Substitutions in a minibinder for a four helix bundle protein

The target is a four helix bundle protein from Bacteria, and the binder is a minibinder of 65 residues.

Target sequence: MSYEHKDLAQGRWGKLSFLEQMANIGNEVGRALNWRAKQNPVYSQQALERSFELIDLTLDSVKGFARLRELARLREVIADYFLGTNQFGSTERSLRKYFLSFTYAARRNH
Starting binder sequence, the first reference: MFEEMKKKILKIAKKYFPGEYEEYKRLLEKATSDEDLEEILKKMIKGIPDYENEKELYKEIISII

Backbone model:
Amino acid sequence: MSYEHKDLAQGRWGKLSFLEQMANIGNEVGRALNWRAKQNPVYSQQALERSFELIDLTLDSVKGFARLRELARLREVIADYFLGTNQFGSTERSLRKYFLSFTYAARRNH
Amino acid sequence: MFEEMKKKILKIAKKYFPGEYEEYKRLLEKATSDEDLEEILKKMIKGIPDYENEKELYKEIISII
Repeated sequence: MSYEHKDLAQGRWGKLSFLEQMANIGNEVGRALNWRAKQNPVYSQQALERSFELIDLTLDSVKGFARLRELARLREVIADYFLGTNQFGSTERSLRKYFLSFTYAARRNH
Repeated sequence: MFEEMKKKILKIAKKYFPGEYEEYKRLLEKATSDEDLEEILKKMIKGIPDYENEKELYKEIISII
């Protein structure tokens, strides 16, 4: 995220619901998966880094240990899949499915 | 329980953030609420320098919350 975009992203990000924030994080993870499948690790890494930036913005806005625990686990699982040995056993399908649940829930609740 | 969690967070700070230990100690000494502890933990999560430390740090944070 560029220096100027950080302040604007935080403002607009705060107007989104948690479900919408999670859905947008999922969009960046999906882009990282797409570039990885196309064998473009540079673009995959850039999308992955954007997803971490969005997770950190959501961390700044959430309250309560339960949501903090969920976001810490999410950050760990994503890093494990893309950068580690995949100890959690994630798949492209399981990662997409996880984030689709937030997209579906966000549409139901507006 | 609050004081027990402060002690656990301080141990995490010493293990993963030794160069910032005194800052974390000061923040924890001033902390008076669960919200204060949440902000400290958020700072730790965002401050992880590499994947190997992120992996272990996340497990330790999750185990105490």

Every structure and every change in binding described here is computed, a model's judgement of predicted interfaces, and none of it is measured.

1. Is K46H, on the binder's helix 3, harmful or helpful to the complex with the target? Result: Harmful, and by a large margin, the model predicts; the reference is unchanged. K46 packs against the target's D56 and forms a salt bridge with its D60. H46 has no reliably predicted placement, so its new contacts cannot be read. A likely reason for the loss is that histidine, mostly uncharged at neutral pH, is a poor stand-in for lysine beside two acids.

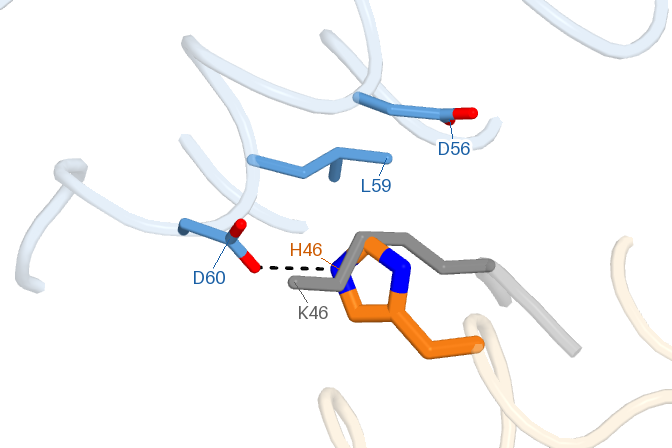
Close-up of K46H with the target's D56, L59 and D60; the old side chain is gray, the new one orange and the target's residues blue. In every panel, a dashed line is a polar contact in that particular model; the text counts only contacts that most of the models share.

2. I wonder if you could help me understand the effect of I62R, on the binder's helix 4, on how well the binder recognises the target. Result: Recognition is predicted to suffer badly, and the reference stays as it is. I62 packs on the target's R69, A72 and R73. R62 still packs on R69 and R73 and gains a salt bridge with E76, but it loses A72. Probably the new salt bridge does not repay placing a positive charge beside two arginines.

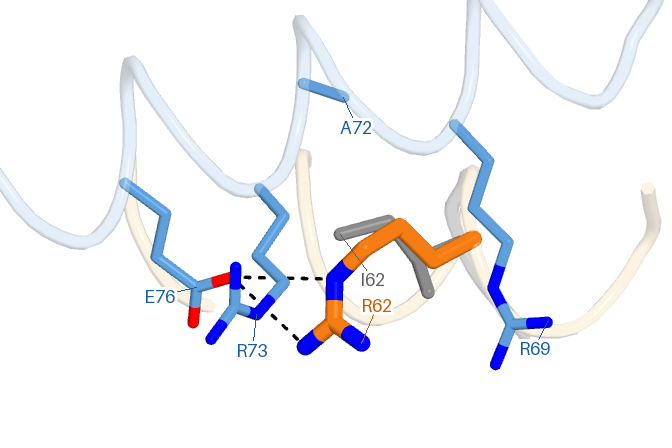
Close-up of I62R with the target's R69, A72, R73 and E76.

3. Can you tell me, please, whether binding to the target gets worse or better with the Y51K, Y58V variant, both substitutions being on helix 4? Result: Much worse, most likely, by prediction; the reference is kept. Y51 packs on the target's A79 and L83, whereas K51 only grazes F52. Y58 packs on R75 and E76 and hydrogen-bonds to R75; V58 packs on A72 and E76 without that bond. The binder's I45 also loses L59 and L68. Two aromatic side chains go at once, so the blame cannot be divided between them.

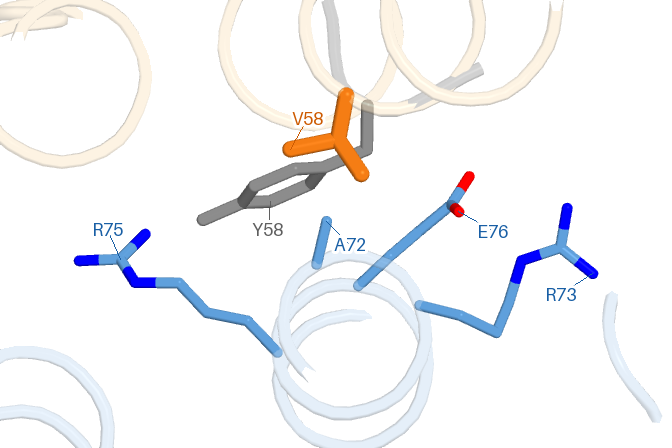
Close-up of Y58V with the target's A72, R73, R75 and E76.

4. Is binding to the target preserved, improved, or reduced following D34A, on helix 3? Result: Reduced, according to the prediction, so the reference stands. D34 packs on the target's F65, and A34 does too. Elsewhere, the binder's K55 even gains a salt bridge with the target's D80. The listed contacts therefore do not explain the loss.

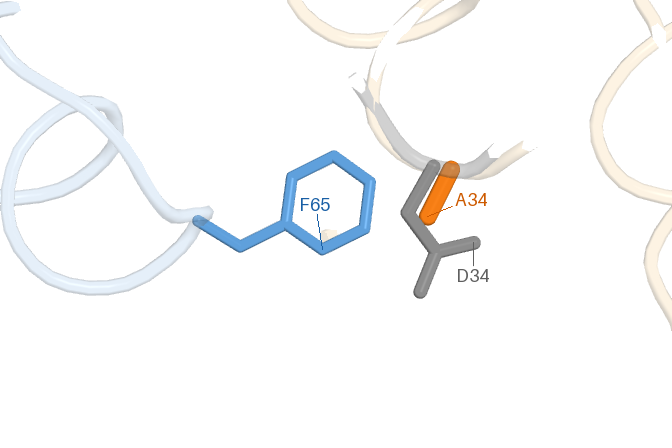
Close-up of D34A with the target's F65.

5. Would the I65D variant, changed at the binder's last residue, outcompete the running best for the target? Result: No, plausibly it would lose heavily, on the model's estimate, and the reference holds. I65 packs on the target's F65, L68 and R69, and its backbone hydrogen-bonds to R69. D65 has no dependable predicted position. A charged side chain is likely a poor replacement for a greasy one next to F65 and L68, even with an arginine nearby.

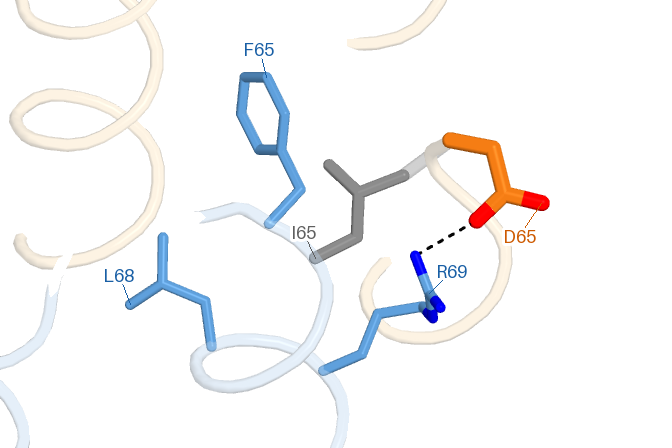
Close-up of I65D with the target's F65, L68 and R69.

6. Is K59N, on helix 4, harmful or helpful to the complex with the target? Result: Helpful, the model predicts, and this candidate becomes the reference. K59 forms a salt bridge with the target's E76; N59 instead hydrogen-bonds to R73. Nearby, the binder's N53 gains packing and a hydrogen bond with the target's D80. One polar contact replaces another at position 59, so the contacts alone do not settle why the prediction improves.

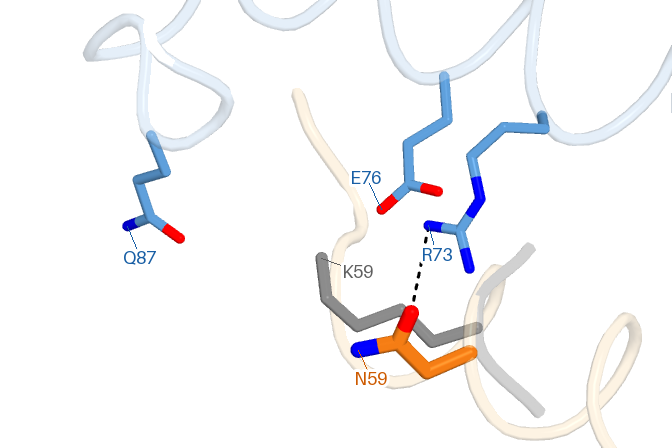
Close-up of K59N with the target's R73, E76 and Q87.

7. I wonder if you could help me understand the effect of E38Y, on helix 3, on how well the binder recognises the target. Result: Recognition is predicted to suffer badly; the reference remains the K59N design. E38 hydrogen-bonds to the backbone of the target's G64 and packs on G64 and F65. Y38 reaches more of the target, bonding to the backbone of V62, K63 and G64 and packing on those three plus F65 and L68. More contact does not mean a better prediction here. Perhaps the ring is simply too bulky for this spot.

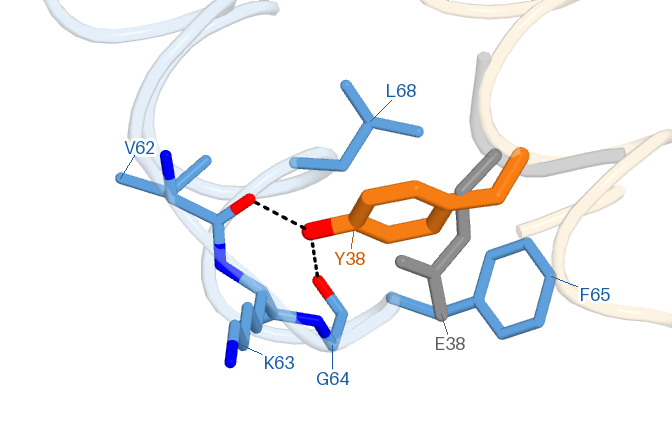
Close-up of E38Y with the target's V62, K63, G64, F65 and L68.

8. Can you tell me, please, whether binding to the target gets worse or better with the K42V, N53M variant, changed on helices 3 and 4? Result: Worse, most likely, by prediction, and the reference is kept. K42 hydrogen-bonds to the backbone of the target's L59 and V62 and packs on both; V42 keeps only packing on L59. N53 packs on and hydrogen-bonds to D80, while M53 makes no lasting contact. Both substitutions remove polar side chains that could hydrogen-bond, a plausible cause, but their shares cannot be separated.

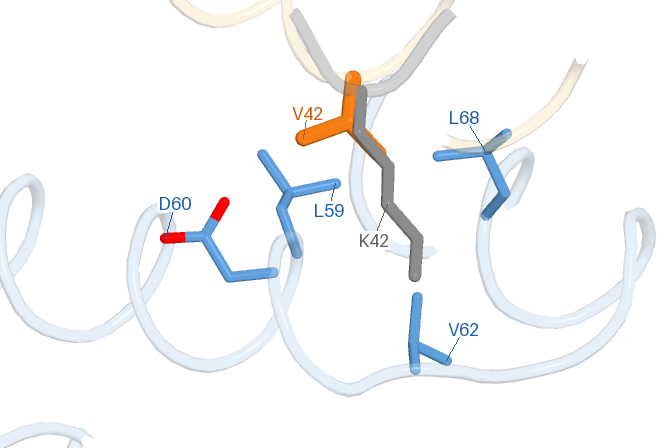
Close-up of K42V with the target's L59, D60, V62 and L68.

9. Is binding to the target preserved, improved, or reduced following K8Q, on helix 1? Result: Preserved, more or less, in the prediction; the reference does not change. Neither K8 nor Q8 makes a lasting contact with the target. The binder's K42 loses packing on V62 and its N53 loses packing on D80, with no clear effect on the outcome. A residue away from the interface probably has little direct say in binding.

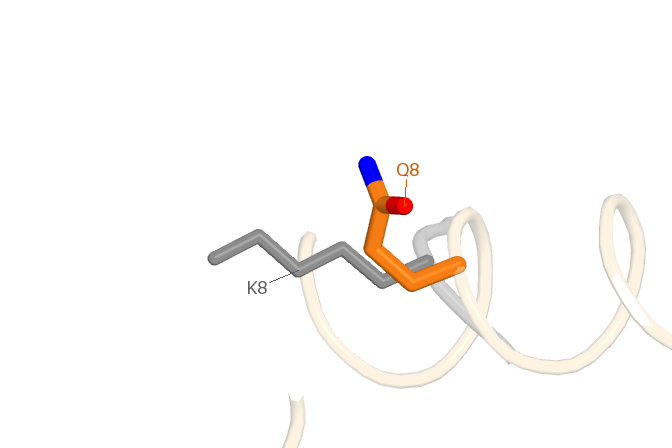
Close-up of K8Q, with no target residue close enough to be drawn.

10. Would the D34Q, L41H variant, with both substitutions on helix 3, outcompete the running best for the target? Result: No, plausibly it would lose by a wide margin, on the model's estimate, so the reference stays. D34 packs on the target's F65, and L41 packs on F65 and L68. Neither Q34 nor H41 is placed with confidence. Swapping greasy leucine for polar histidine may weaken the contact with F65 and L68, but the pair was tried together and neither can be singled out.

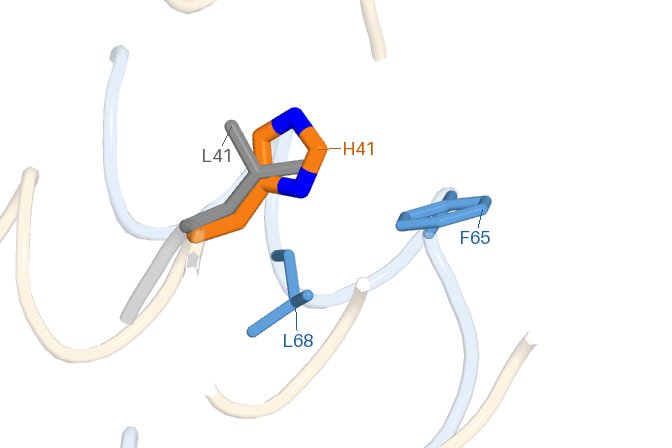
Close-up of L41H with the target's F65 and L68.

11. Is the M5E, I62R pair, on helices 1 and 4, harmful or helpful to the complex with the target? Result: Harmful, strongly so in the prediction, and the reference is unchanged. M5 packs on the target's F65; E5 finds no lasting contact. I62 packs on R69, A72 and R73, while R62 sits near the like-charged R73 and forms a salt bridge with E76. That salt bridge again fails to rescue the candidate. Charge replaces a greasy side chain at both positions, a likely shared weakness.

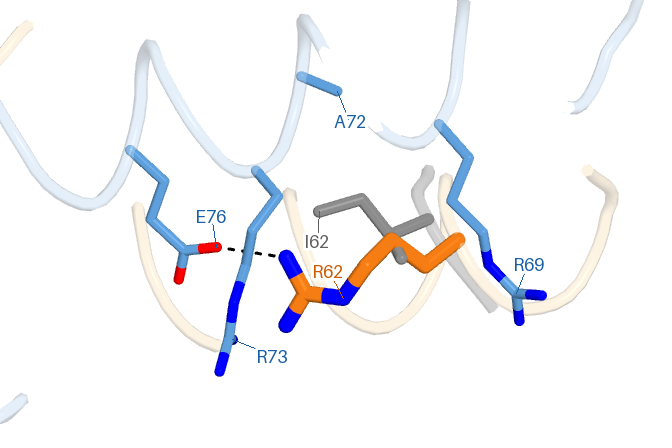
Close-up of I62R with the target's R69, A72, R73 and E76.

12. I wonder if you could help me understand the effect of K46E, on helix 3, together with E52A, on helix 4, on how well the binder recognises the target. Result: Recognition is predicted to suffer, and the reference stays put. K46 packs on the target's D56 and pairs with D60. E46 packs on D56 and L59 but brings a negative charge close to both D56 and D60, where repulsion is the likely problem. E52 only brushes L83, and A52 has no lasting contact. The candidate does not test either substitution alone.

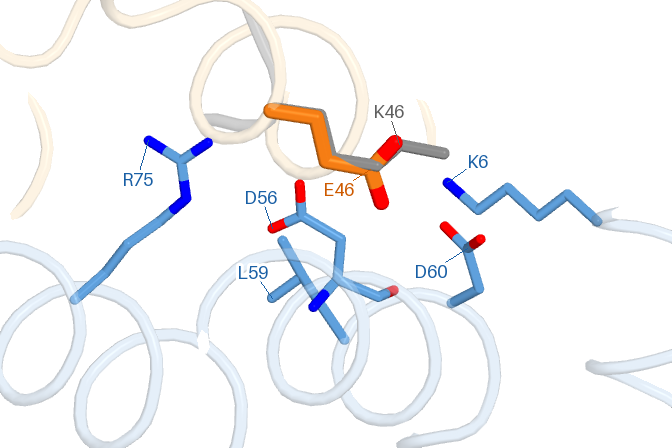
Close-up of K46E with the target's K6, D56, L59, D60 and R75.

13. Can you tell me, please, whether binding to the target gets worse or better with the E38Q, P49T variant, changed on helix 3 and in the loop before helix 4? Result: Better, most likely, by prediction, and this candidate becomes the reference. Like E38, Q38 hydrogen-bonds to the backbone of the target's G64 and packs on G64 and F65; it adds L68. Neither P49 nor T49 makes a lasting contact. The binder's Y51 gains packing on F52 and L83, while N53 loses its hydrogen bond to D80. The contacts do not show which substitution matters.

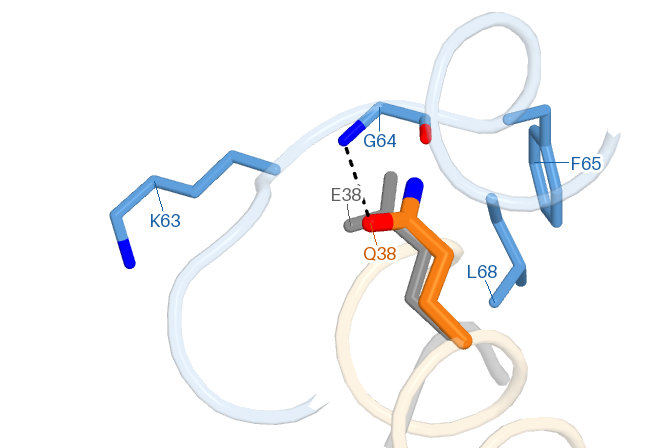
Close-up of E38Q with the target's K63, G64, F65 and L68.

14. Is binding to the target preserved, improved, or reduced following Y58L, on helix 4? Result: Reduced, according to the prediction, and the reference holds. Y58 packs on the target's A72, R75 and E76 and hydrogen-bonds to R75. L58 keeps the packing but cannot make the bond. The binder's E54 gains a salt bridge with R75, yet I45 loses L68, A72 and a backbone hydrogen bond to R75. The missing polar group on leucine is a plausible part of the cause.

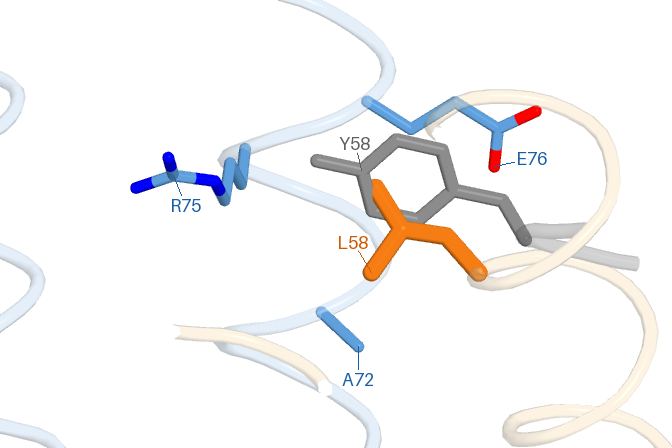
Close-up of Y58L with the target's A72, R75 and E76.

15. Would the K46Y, K55R variant, changed on helices 3 and 4, outcompete the running best for the target? Result: No, plausibly it would lose by a large margin, on the model's estimate; the reference is kept. K46 packs on the target's D56 and pairs with D60. Y46 packs on D56 and the target's K6, without the salt bridge. R55 keeps K55's packing on Q87 and adds a hydrogen bond to it. Losing the positive charge at position 46 is a likely contributor, though R55 is not cleared.

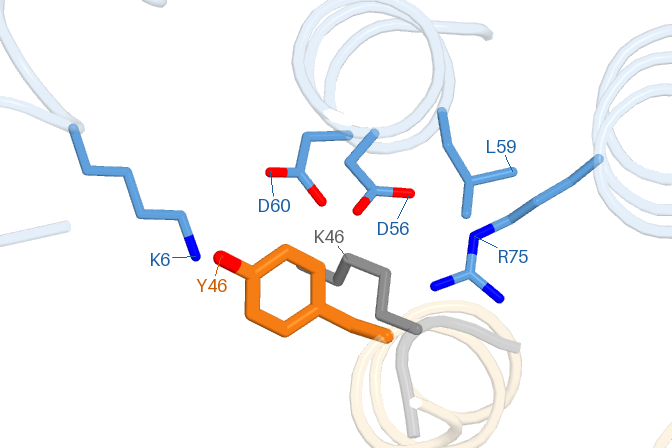
Close-up of K46Y with the target's K6, D56, L59, D60 and R75.

16. Is the Q38E, N59K pair, on helices 3 and 4, harmful or helpful to the complex with the target? Result: Helpful, the model predicts, and this candidate becomes the reference. E38 keeps the hydrogen bond to the backbone of the target's G64 and the packing on G64 and F65, but loses L68. N59 only skims R73 and E76, whereas K59 forms a salt bridge with E76 and a hydrogen bond to Q87. Opposite charges meeting at E76 may help, though the two substitutions arrive together.

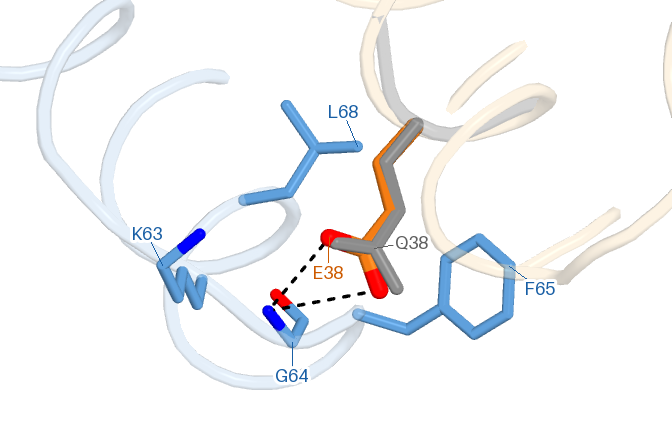
Close-up of Q38E with the target's K63, G64, F65 and L68.

17. I wonder if you could help me understand the effect of Y58L, K59V, neighbours on helix 4, on how well the binder recognises the target. Result: Recognition is predicted to suffer badly, and the reference stays. Y58 packs on the target's R75 and E76 and hydrogen-bonds to R75; L58 packs on A72, R75 and E76 without the bond. K59 has its salt bridge with E76 and hydrogen bond to Q87, while V59 scarcely meets E76. Two polar side chains become greasy, which probably costs binding, in shares that remain unknown.

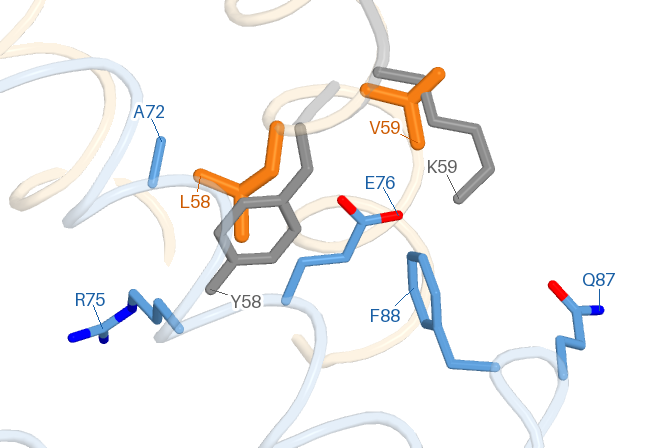
Close-up of Y58L, K59V with the target's A72, R75, E76, Q87 and F88.

18. Can you tell me, please, whether binding to the target gets worse or better with the K55I variant, changed on helix 4? Result: Much worse, most likely, by prediction, and the reference is retained. K55 makes only slight contact with the target's E76, while I55 packs on A79 and D80. Meanwhile the binder's I45 loses L68 and A72, and I48 loses a backbone hydrogen bond to R75. A greasy side chain beside acidic D80 is probably a poor match, despite the added packing.

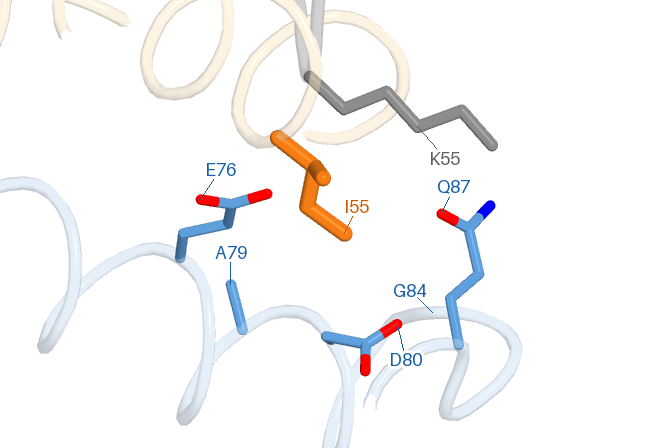
Close-up of K55I with the target's E76, A79, D80, G84 and Q87.

The overall best by prediction is the Q38E, N59K candidate.

Final binder sequence: MFEEMKKKILKIAKKYFPGEYEEYKRLLEKATSDEDLEEILKKMIKGITDYENEKELYKEIISII

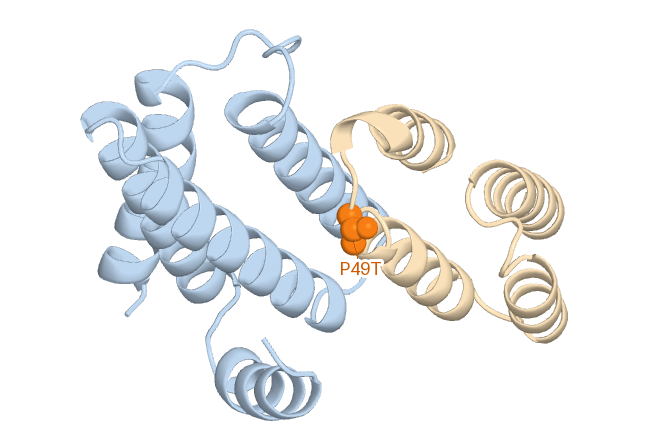
The whole final complex, with the target pale blue, the binder pale orange and side chains that differ from the start as orange spheres.

What does this target want from a binder? Positions 38 and 59 have returned to their original residues, so the final design differs from the start only by P49T, yet it is predicted to be far better. T49 has no lasting contact with the target, so the contacts do not explain that gain.

The predictions favor a greasy patch facing the target's F65, L68 and A72. I62 and I65 serve it, and both do badly when replaced by a charged residue; M5 and L41 appear to belong to it too, though they were changed only alongside others. Around it, the predictions favor matched polar contacts. K46 suits the acids D56 and D60, and histidine, glutamate and tyrosine all fare worse there, the last two in pairs. Y58 suits R75, since leucine alone is worse. K42 probably helps through the backbone of L59 and V62, but was tested only with N53.

Some positions call for caution. At 38, glutamate and glutamine both appear in improved candidates, while tyrosine does badly. At 59, asparagine helps in one setting and lysine returns in a later improved pair, so the best choice may depend on its surroundings. D34 is better kept, for reasons the contacts do not show, and K55 should not become isoleucine.

What the predictions advise against is charge in the greasy patch, acid beside D56 and D60, and extra contact pursued for its own sake.